# Mutating a minibinder against a Cro/C1-type helix-turn-helix protein

The target was a Cro/C1-type helix-turn-helix DNA-binding protein from Rikenellaceae, or possibly one domain of it.

Target sequence: MLKMNISRVLALKGIDNAYTYLKKHGYKHTKAYYLSRSLTQKIDVNDLERICLKLNCTPNDLFEWTPSKPENDIDGHALQSIRRKDAAVGLVKLVQGLPVEQMDEIEKMILEKVRKTAKVKEE

Starting binder, 92 residues: SLERLQRELRREVRAAIRRARAGGPREPSPESFDELASILLSYLAKVSPRDRRAMLDLALAVVERNGVSTEAFLRAAIRVLREARREARRNQ

Predicted starting complex, target first:
Amino acid sequence: MLKMNISRVLALKGIDNAYTYLKKHGYKHTKAYYLSRSLTQKIDVNDLERICLKLNCTPNDLFEWTPSKPENDIDGHALQSIRRKDAAVGLVKLVQGLPVEQMDEIEKMILEKVRKTAKVKEE
Amino acid sequence: SLERLQRELRREVRAAIRRARAGGPREPSPESFDELASILLSYLAKVSPRDRRAMLDLALAVVERNGVSTEAFLRAAIRVLREARREARRNQ
């Protein structure tokens, strides 16, 4: 299935509330709701161009693909290039919501593992 | 529960590795490591601080068992975390 995921692109640009952003930028309630929740089934190509210009992106950045059936998950297919995970976008948002002290603690913990990995290589 | 989140992490990391290897055996792209890192960081954010080391150790075990560089994975996690911190400040 192909989906237009504008919320993912907005999240990568640090914008957490896609609905509010779209409402501020001229979209009425219904369209902003559908766009923000990736429920859009039809898009006017002029609207697509306007969104890409506004967000400084390409249509390829807006669309993501997930196989609708296991049989459609074909190794090396061109659609694999736009296979993205909505969970990954949600993961970045969750980390962005942490207090800076907790982000620093996580960074310290990861750096500690990097040092342990380097030490094992020296042995 | 921690057990449910650990099962989800294992599944998602395995799926991301499979996606990174689509098209044959080669080094994962930098973008593939960024996806793996984002998965890890989200689960670290979901669990309580006291559970974070166990979650990290699980992710490392899955990555290592699947033949993916743990060093590259950890360095990508640091890069993605630093970018997330910069983006959080921009939103304030």

The site lay mainly along the target's C-terminal helices, where hydrophobic residues such as Leu91, Val95, Met103 and Ile110 sat among charged ones such as Glu107 and Lys113. The binder met them chiefly with helices 2, 3 and 4.

Nothing was measured in the laboratory: structures and outcomes alike were computed. Each variant was made from, and compared with, the best design so far, called the reference.

## Valine in place of Ser42, isoleucine in place of Ala88

When introduced together, these mutations had no appreciable effect on predicted binding. In helix 2, Ser42 had touched the target's Leu91, and valine also reached Ala87 and Leu94. In helix 4, isoleucine kept alanine's contact with the target's Gln96 and added Val95. The pose shifted, but the extra hydrophobic contact brought no evident gain, and neither mutation was kept.

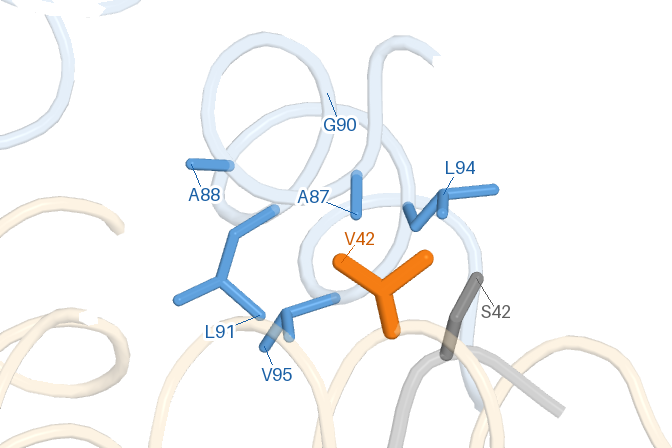
Valine in place of Ser42 near the target's Ala87, Leu91 and Leu94, with the old side chain gray, the new one orange and target residues blue. Each close-up shows one of several predicted models, with close polar atoms joined by dashes; the discussion ignores those that don't recur across predictions.

## Phenylalanine in place of Arg19, aspartate in place of Glu87

Following these mutations, the binder was predicted to bind about as strongly as before. Arg19, in helix 1, had rested against the target's Arg83. In a shifted pose, phenylalanine instead met Val9, Leu12, Cys57 and Asp61, with a backbone hydrogen bond to Lys13. Either acid at binder position 87 only grazed the target's Gln96. The reference stood.

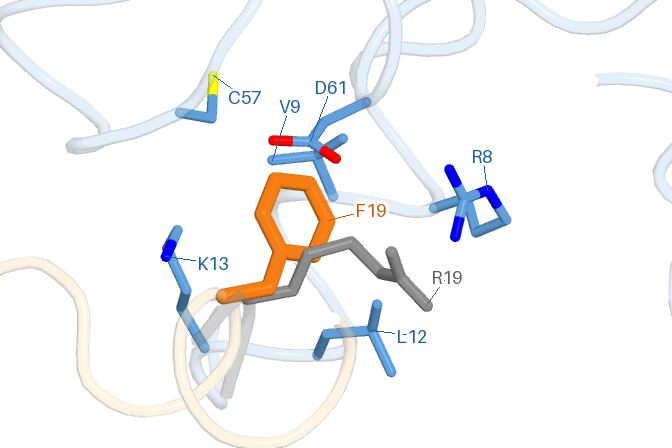
Phenylalanine in place of Arg19 near the target's Val9, Leu12, Cys57 and Asp61, with the old binder laid onto the new pose.

## Valine in place of Ile39

This variant was modelled as about as good a binder as the reference, and was set aside. Ile39, in helix 2, had lain against the target's Leu91, whereas the shorter valine made no consistent contact. That interaction was apparently dispensable.

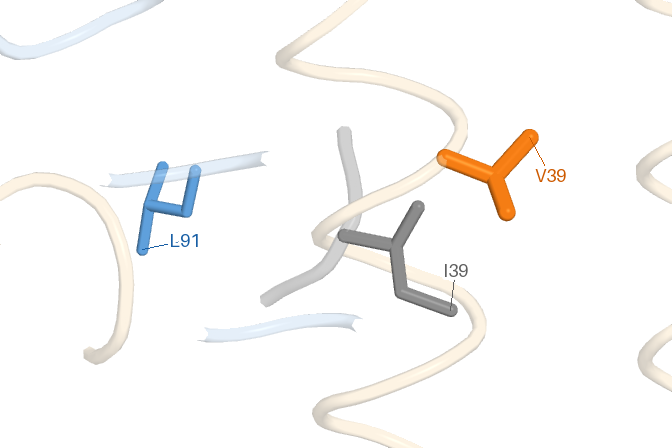
Valine in place of Ile39, shown with the target's Leu91.

## Asparagine in place of Arg52

Introducing this mutation left predicted binding essentially unchanged. From helix 3, arginine had hydrogen-bonded to the target's Gln102 and lain along Ile106 and Met109. Asparagine retained only Met109. New helix 4 contacts with the target's Leu91 and Val92 may have compensated as the pose moved. Arginine stayed.

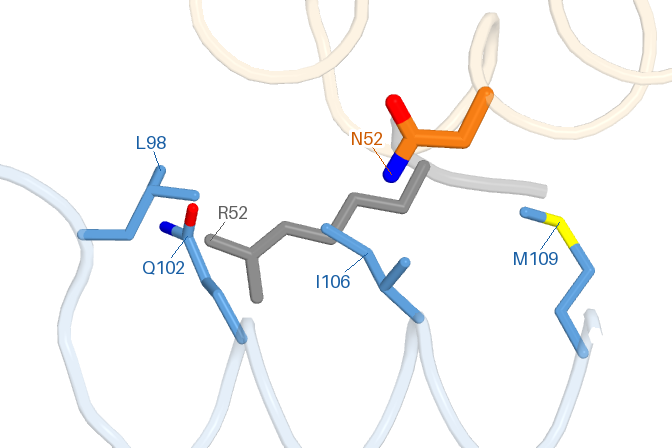
Asparagine in place of Arg52 near the target's Gln102, Ile106 and Met109.

## Lysine in place of both Glu12 and Leu74

Following these mutations, the binder was predicted to bind more weakly, and they were discarded. Glu12, in helix 1, had formed a salt bridge with the target's Lys85, while Leu74, in helix 4, had nestled against Ile110, Lys113 and Val114. The variant could not be placed reliably, so its contacts were unknown. Charge repulsion at either position, or burial of a charge at 74, could have been responsible.

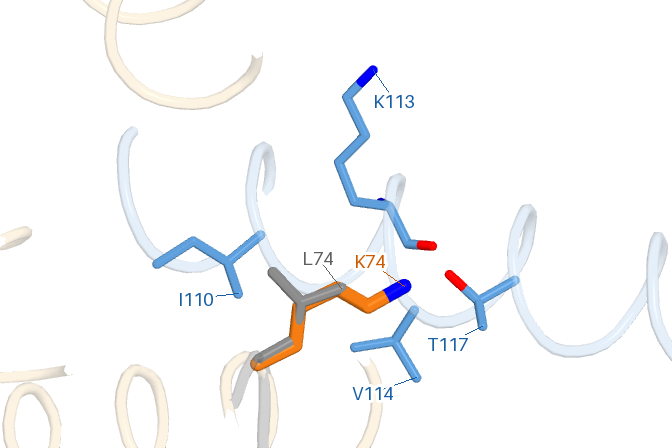
Lysine in place of Leu74 near the target's Ile110, Lys113 and Val114, with the variant laid onto the earlier design's pose.

## Glutamate in place of Leu81

This variant roughly matched the reference in predicted binding and was not kept. Leu81, in helix 4, had contacted the target's Met103, Ile106 and Glu107. Glutamate lost Ile106 and brought its negative charge close to Glu107. Both changes would ordinarily be costly, but the binder shifted and gained contacts with the target's Leu91 and Val114, perhaps offsetting them.

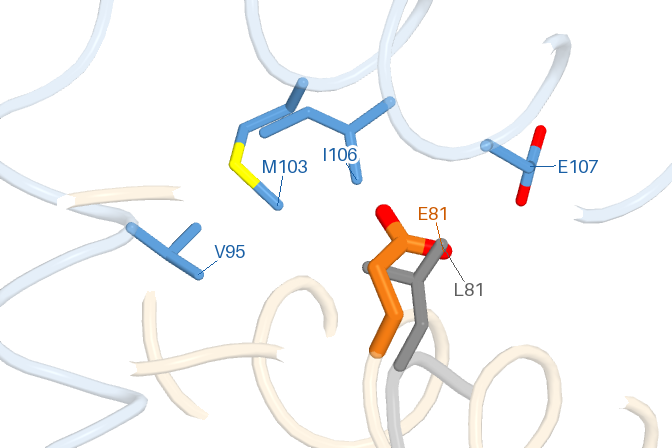
Glutamate in place of Leu81 near the target's Met103, Ile106 and Glu107.

## Isoleucine in place of Ala45, aspartate in place of Ser69

Together, these mutations greatly improved predicted binding, and the variant became the reference. Ala45, in helix 2, had faced the target's Leu94, Val95 and Leu98. Isoleucine kept all three and reached Met103, while in the adjusted pose the binder's Leu41 and Ala84 met the target's Leu91. Loop position 69 made no lasting contact as either serine or aspartate. Better filling of a hydrophobic hollow was a plausible explanation, although neither mutation was tested alone.

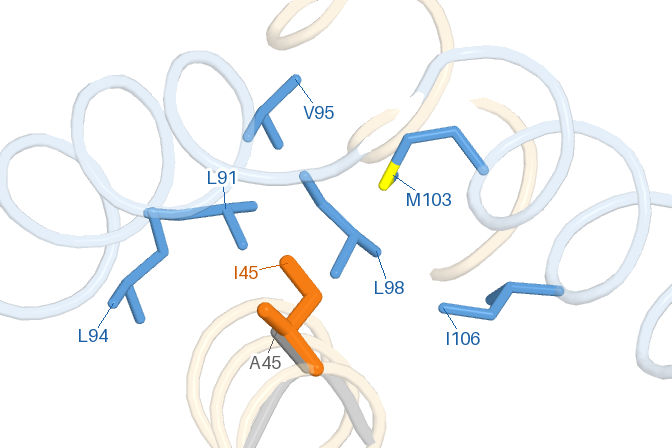
Isoleucine in place of Ala45 near the target's Leu94, Val95, Leu98 and Met103, with the old binder laid onto the new pose.

## Tyrosine in place of Arg85

Following this mutation, binding was expected to be about as strong as before. Arg85, in helix 4, had touched the target's Met103 and formed salt bridges with Asp104 and Glu107. Tyrosine gave up the bridges and, in a shifted pose, lay against Val95, Val100 and Met103. Hydrophobic contact seemed to substitute for charge pairing, and the reference stood.

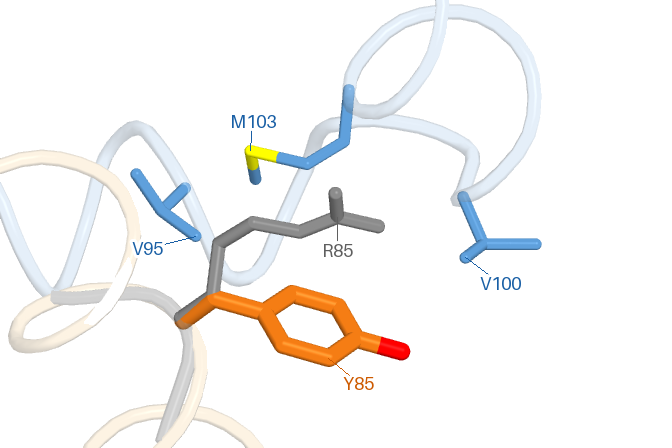
Tyrosine in place of Arg85 near the target's Val95, Val100 and Met103, with the old binder laid onto the new pose.

## Asparagine in place of Arg52, alanine in place of Arg86

This variant was computed to be about as good a binder as the reference, and was not adopted. Asparagine again lost the target's Gln102 and Ile106 but kept Met109. Arg86, in helix 4, had sat against the like-charged Arg37 of the target, whereas alanine only brushed Ser7, Arg8 and Ala11. Any relief of repulsion gave no net benefit in this pairing.

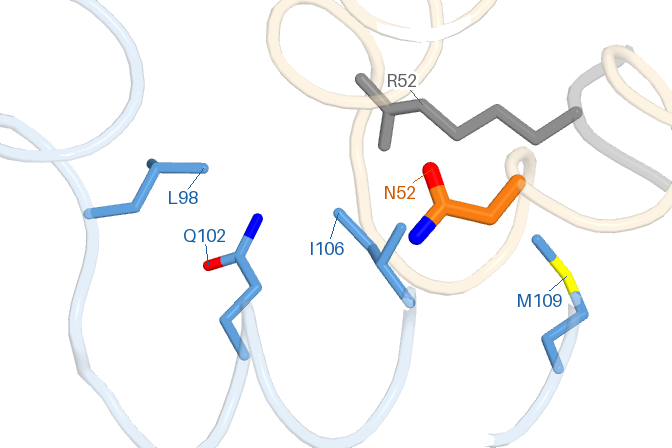
Asparagine in place of Arg52 beside the target's Leu98, Gln102, Ile106 and Met109.

## Tryptophan in place of Ile45

When introduced into the reference, this mutation severely impaired predicted binding, so isoleucine stayed. Tryptophan still touched the target's Leu94, Val95 and Leu98 and added a hydrogen bond to the Leu94 backbone, but lost Met103. The pose moved, and the binder's Ala88 left the target's Val95 and Gln96. The rigid indole was probably too bulky for a space that accommodated alanine or isoleucine.

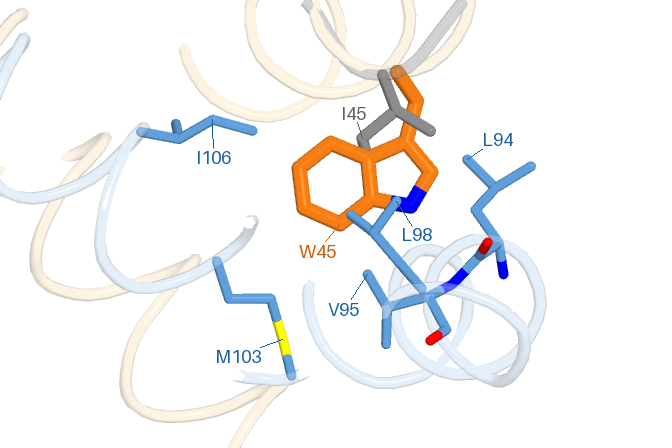
Tryptophan in place of Ile45 near the target's Leu94, Val95, Leu98 and Met103, with the old binder laid onto the new pose.

## Isoleucine in place of Arg79

Following this mutation, the binder was predicted to bind more strongly, and it became the reference. Arg79, in helix 4, had only skimmed the target's Arg8 and Ala11, whereas isoleucine settled against Ala11. Elsewhere, the binder's Pro30, Glu35 and Leu56 gained contacts with the target's Asp61, Lys85 and Ile110, respectively, though some others lapsed. A nonpolar side chain probably suited Ala11 better, and removing a positive charge near Arg8 may also have helped.

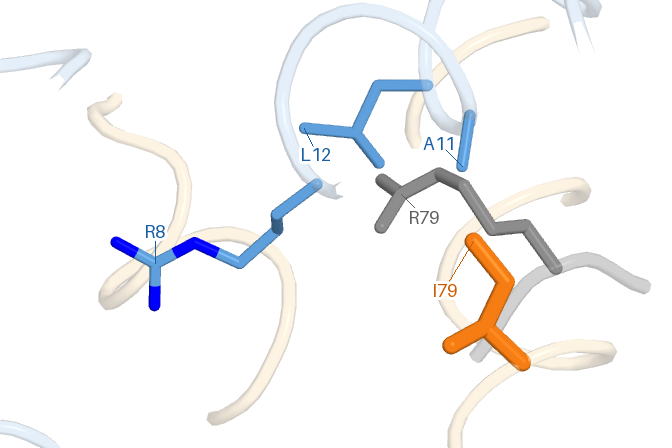
Isoleucine in place of Arg79 near the target's Arg8, Ala11 and Leu12.

## Glutamate in place of Asp57, leucine in place of Ala72

This variant was predicted to be a worse binder than the reference and was dropped. In helix 3, glutamate preserved aspartate's salt bridge with the target's Lys113. In helix 4, leucine pressed against the target's Leu12, which alanine had scarcely reached. However, the binder's Phe33 lost that same leucine, and the contacts of Glu35 and Leu56 also disappeared. Crowding around the target's Leu12 was possible, but the two mutations could not be separated.

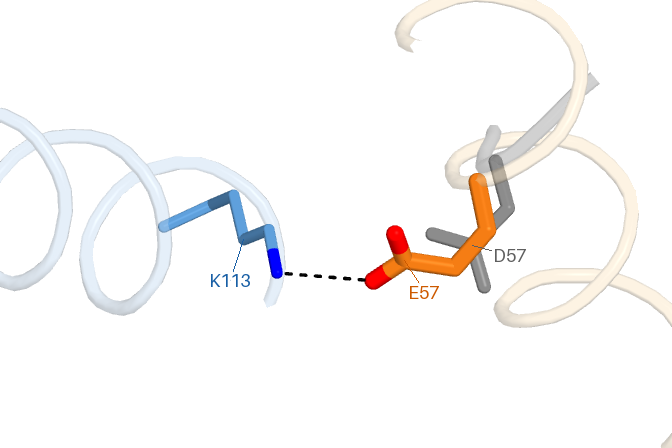
Glutamate in place of Asp57 beside the target's Lys113.

## Arginine in place of Glu87

Introducing this mutation improved predicted binding, giving a new reference. Glu87, in helix 4, had made only glancing contact with the target's Val92. Arginine lay against that valine and formed a salt bridge with the target's Asp86. Its length and positive charge probably suited this pair of neighbors, outweighing the loss of the bridge from the binder's Glu35 to the target's Lys85.

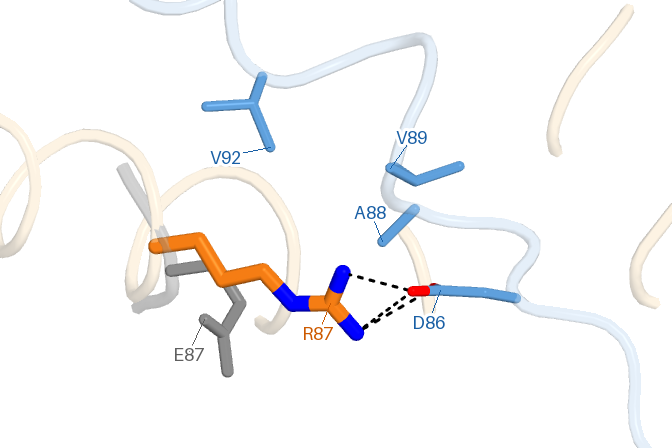
Arginine in place of Glu87 near the target's Asp86 and Val92.

## Threonine in place of Ser42

Following this mutation, predicted binding remained about the same, and serine stayed. Both side chains lay at the fringe of the target's Leu91 and Leu94, so the added methyl group apparently found little to cover.

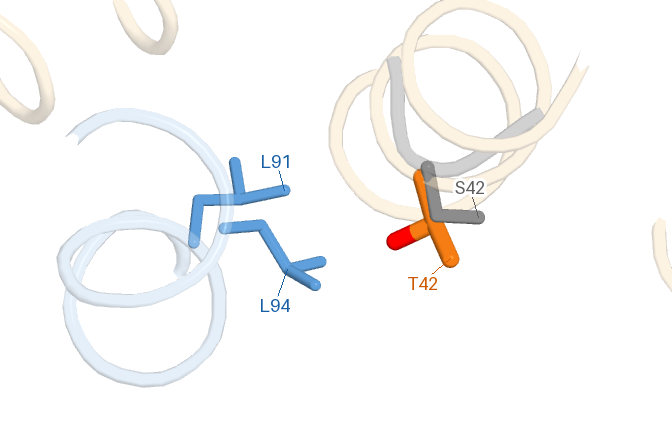
Threonine in place of Ser42 near the target's Leu91 and Leu94.

## Tyrosine in place of Arg75

This variant was modelled as comparable to the reference and was not kept. Arg75, in helix 4, had contacted the target's Leu12, Gly14 and Val114. Tyrosine preserved these and added Lys13, while the binder's Leu56 lost the target's Ile110. The position seemed to supply surface contact without needing a charge.

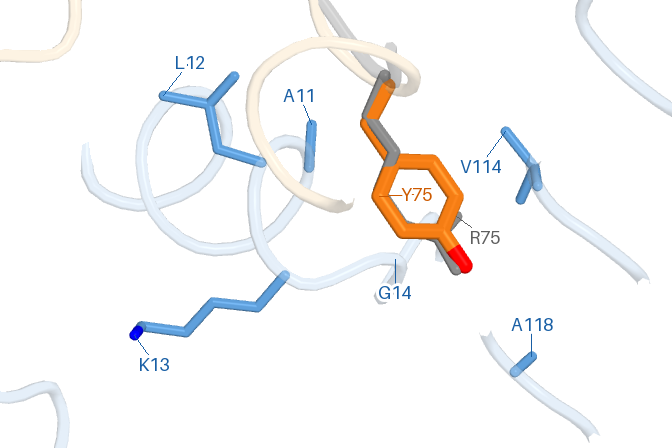
Tyrosine in place of Arg75 near the target's Leu12, Lys13, Gly14 and Val114.

## Serine in place of Ala88

This mutation had no appreciable effect on predicted binding, and alanine stayed. Both residues touched the target's Val95 and Gln96 and made a backbone hydrogen bond to Gln96, which would not require a side-chain hydroxyl.

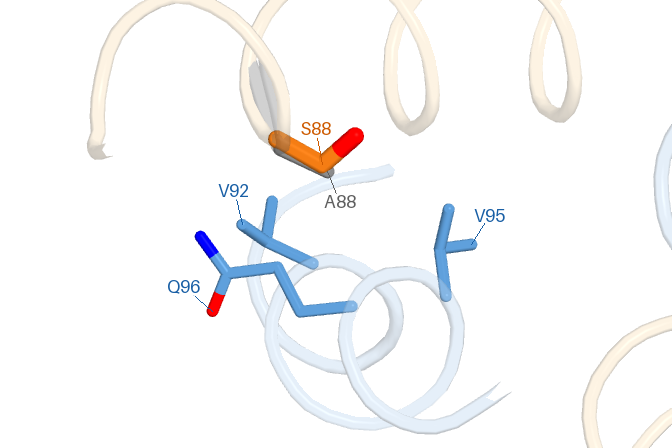
Serine in place of Ala88 near the target's Val95 and Gln96.

## The resulting design

The best design carried isoleucine in place of Ala45, aspartate in place of Ser69, isoleucine in place of Arg79 and arginine in place of Glu87. It was predicted to bind far better than the starting binder, with a confidently modelled interface. In this complex, the binder's Asp69 formed a salt bridge with the target's Lys121, so it too may have contributed.

Final sequence: SLERLQRELRREVRAAIRRARAGGPREPSPESFDELASILLSYLIKVSPRDRRAMLDLALAVVERNGVDTEAFLRAAIIVLREARRRARRNQ

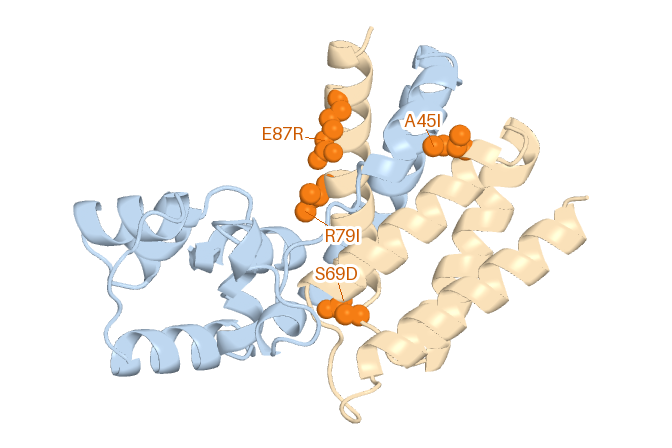
The final complex, with the target pale blue, the binder pale orange and the side chains that differ from the start as orange spheres.

## What the predictions favored

The predictions favored a medium-sized aliphatic residue at binder position 45, against the target's Leu94, Leu98 and Met103. They also favored a hydrophobic residue at 79, against Ala11, and a long, positive side chain at 87, beside Asp86.

The binder's Leu44, Leu56, Leu74 and Ile78 covered the hydrophobic surface around the target's Ile110. Around it, the binder's Asp57 paired with Lys113, Asp69 and Glu71 with Lys121, and Arg82 and Arg85 with Glu107, although most of these contacts were not tested individually. Binder positions 39, 42, 52, 75, 81, 85 and 88 tolerated the substitutions tried, without gain.

The predictions argued most strongly against tryptophan at 45, and also against lysines together at 12 and 74 and glutamate at 57 combined with leucine at 72. Overall, they favored side chains matched in size and charge to their patch of the target over simply adding contacts.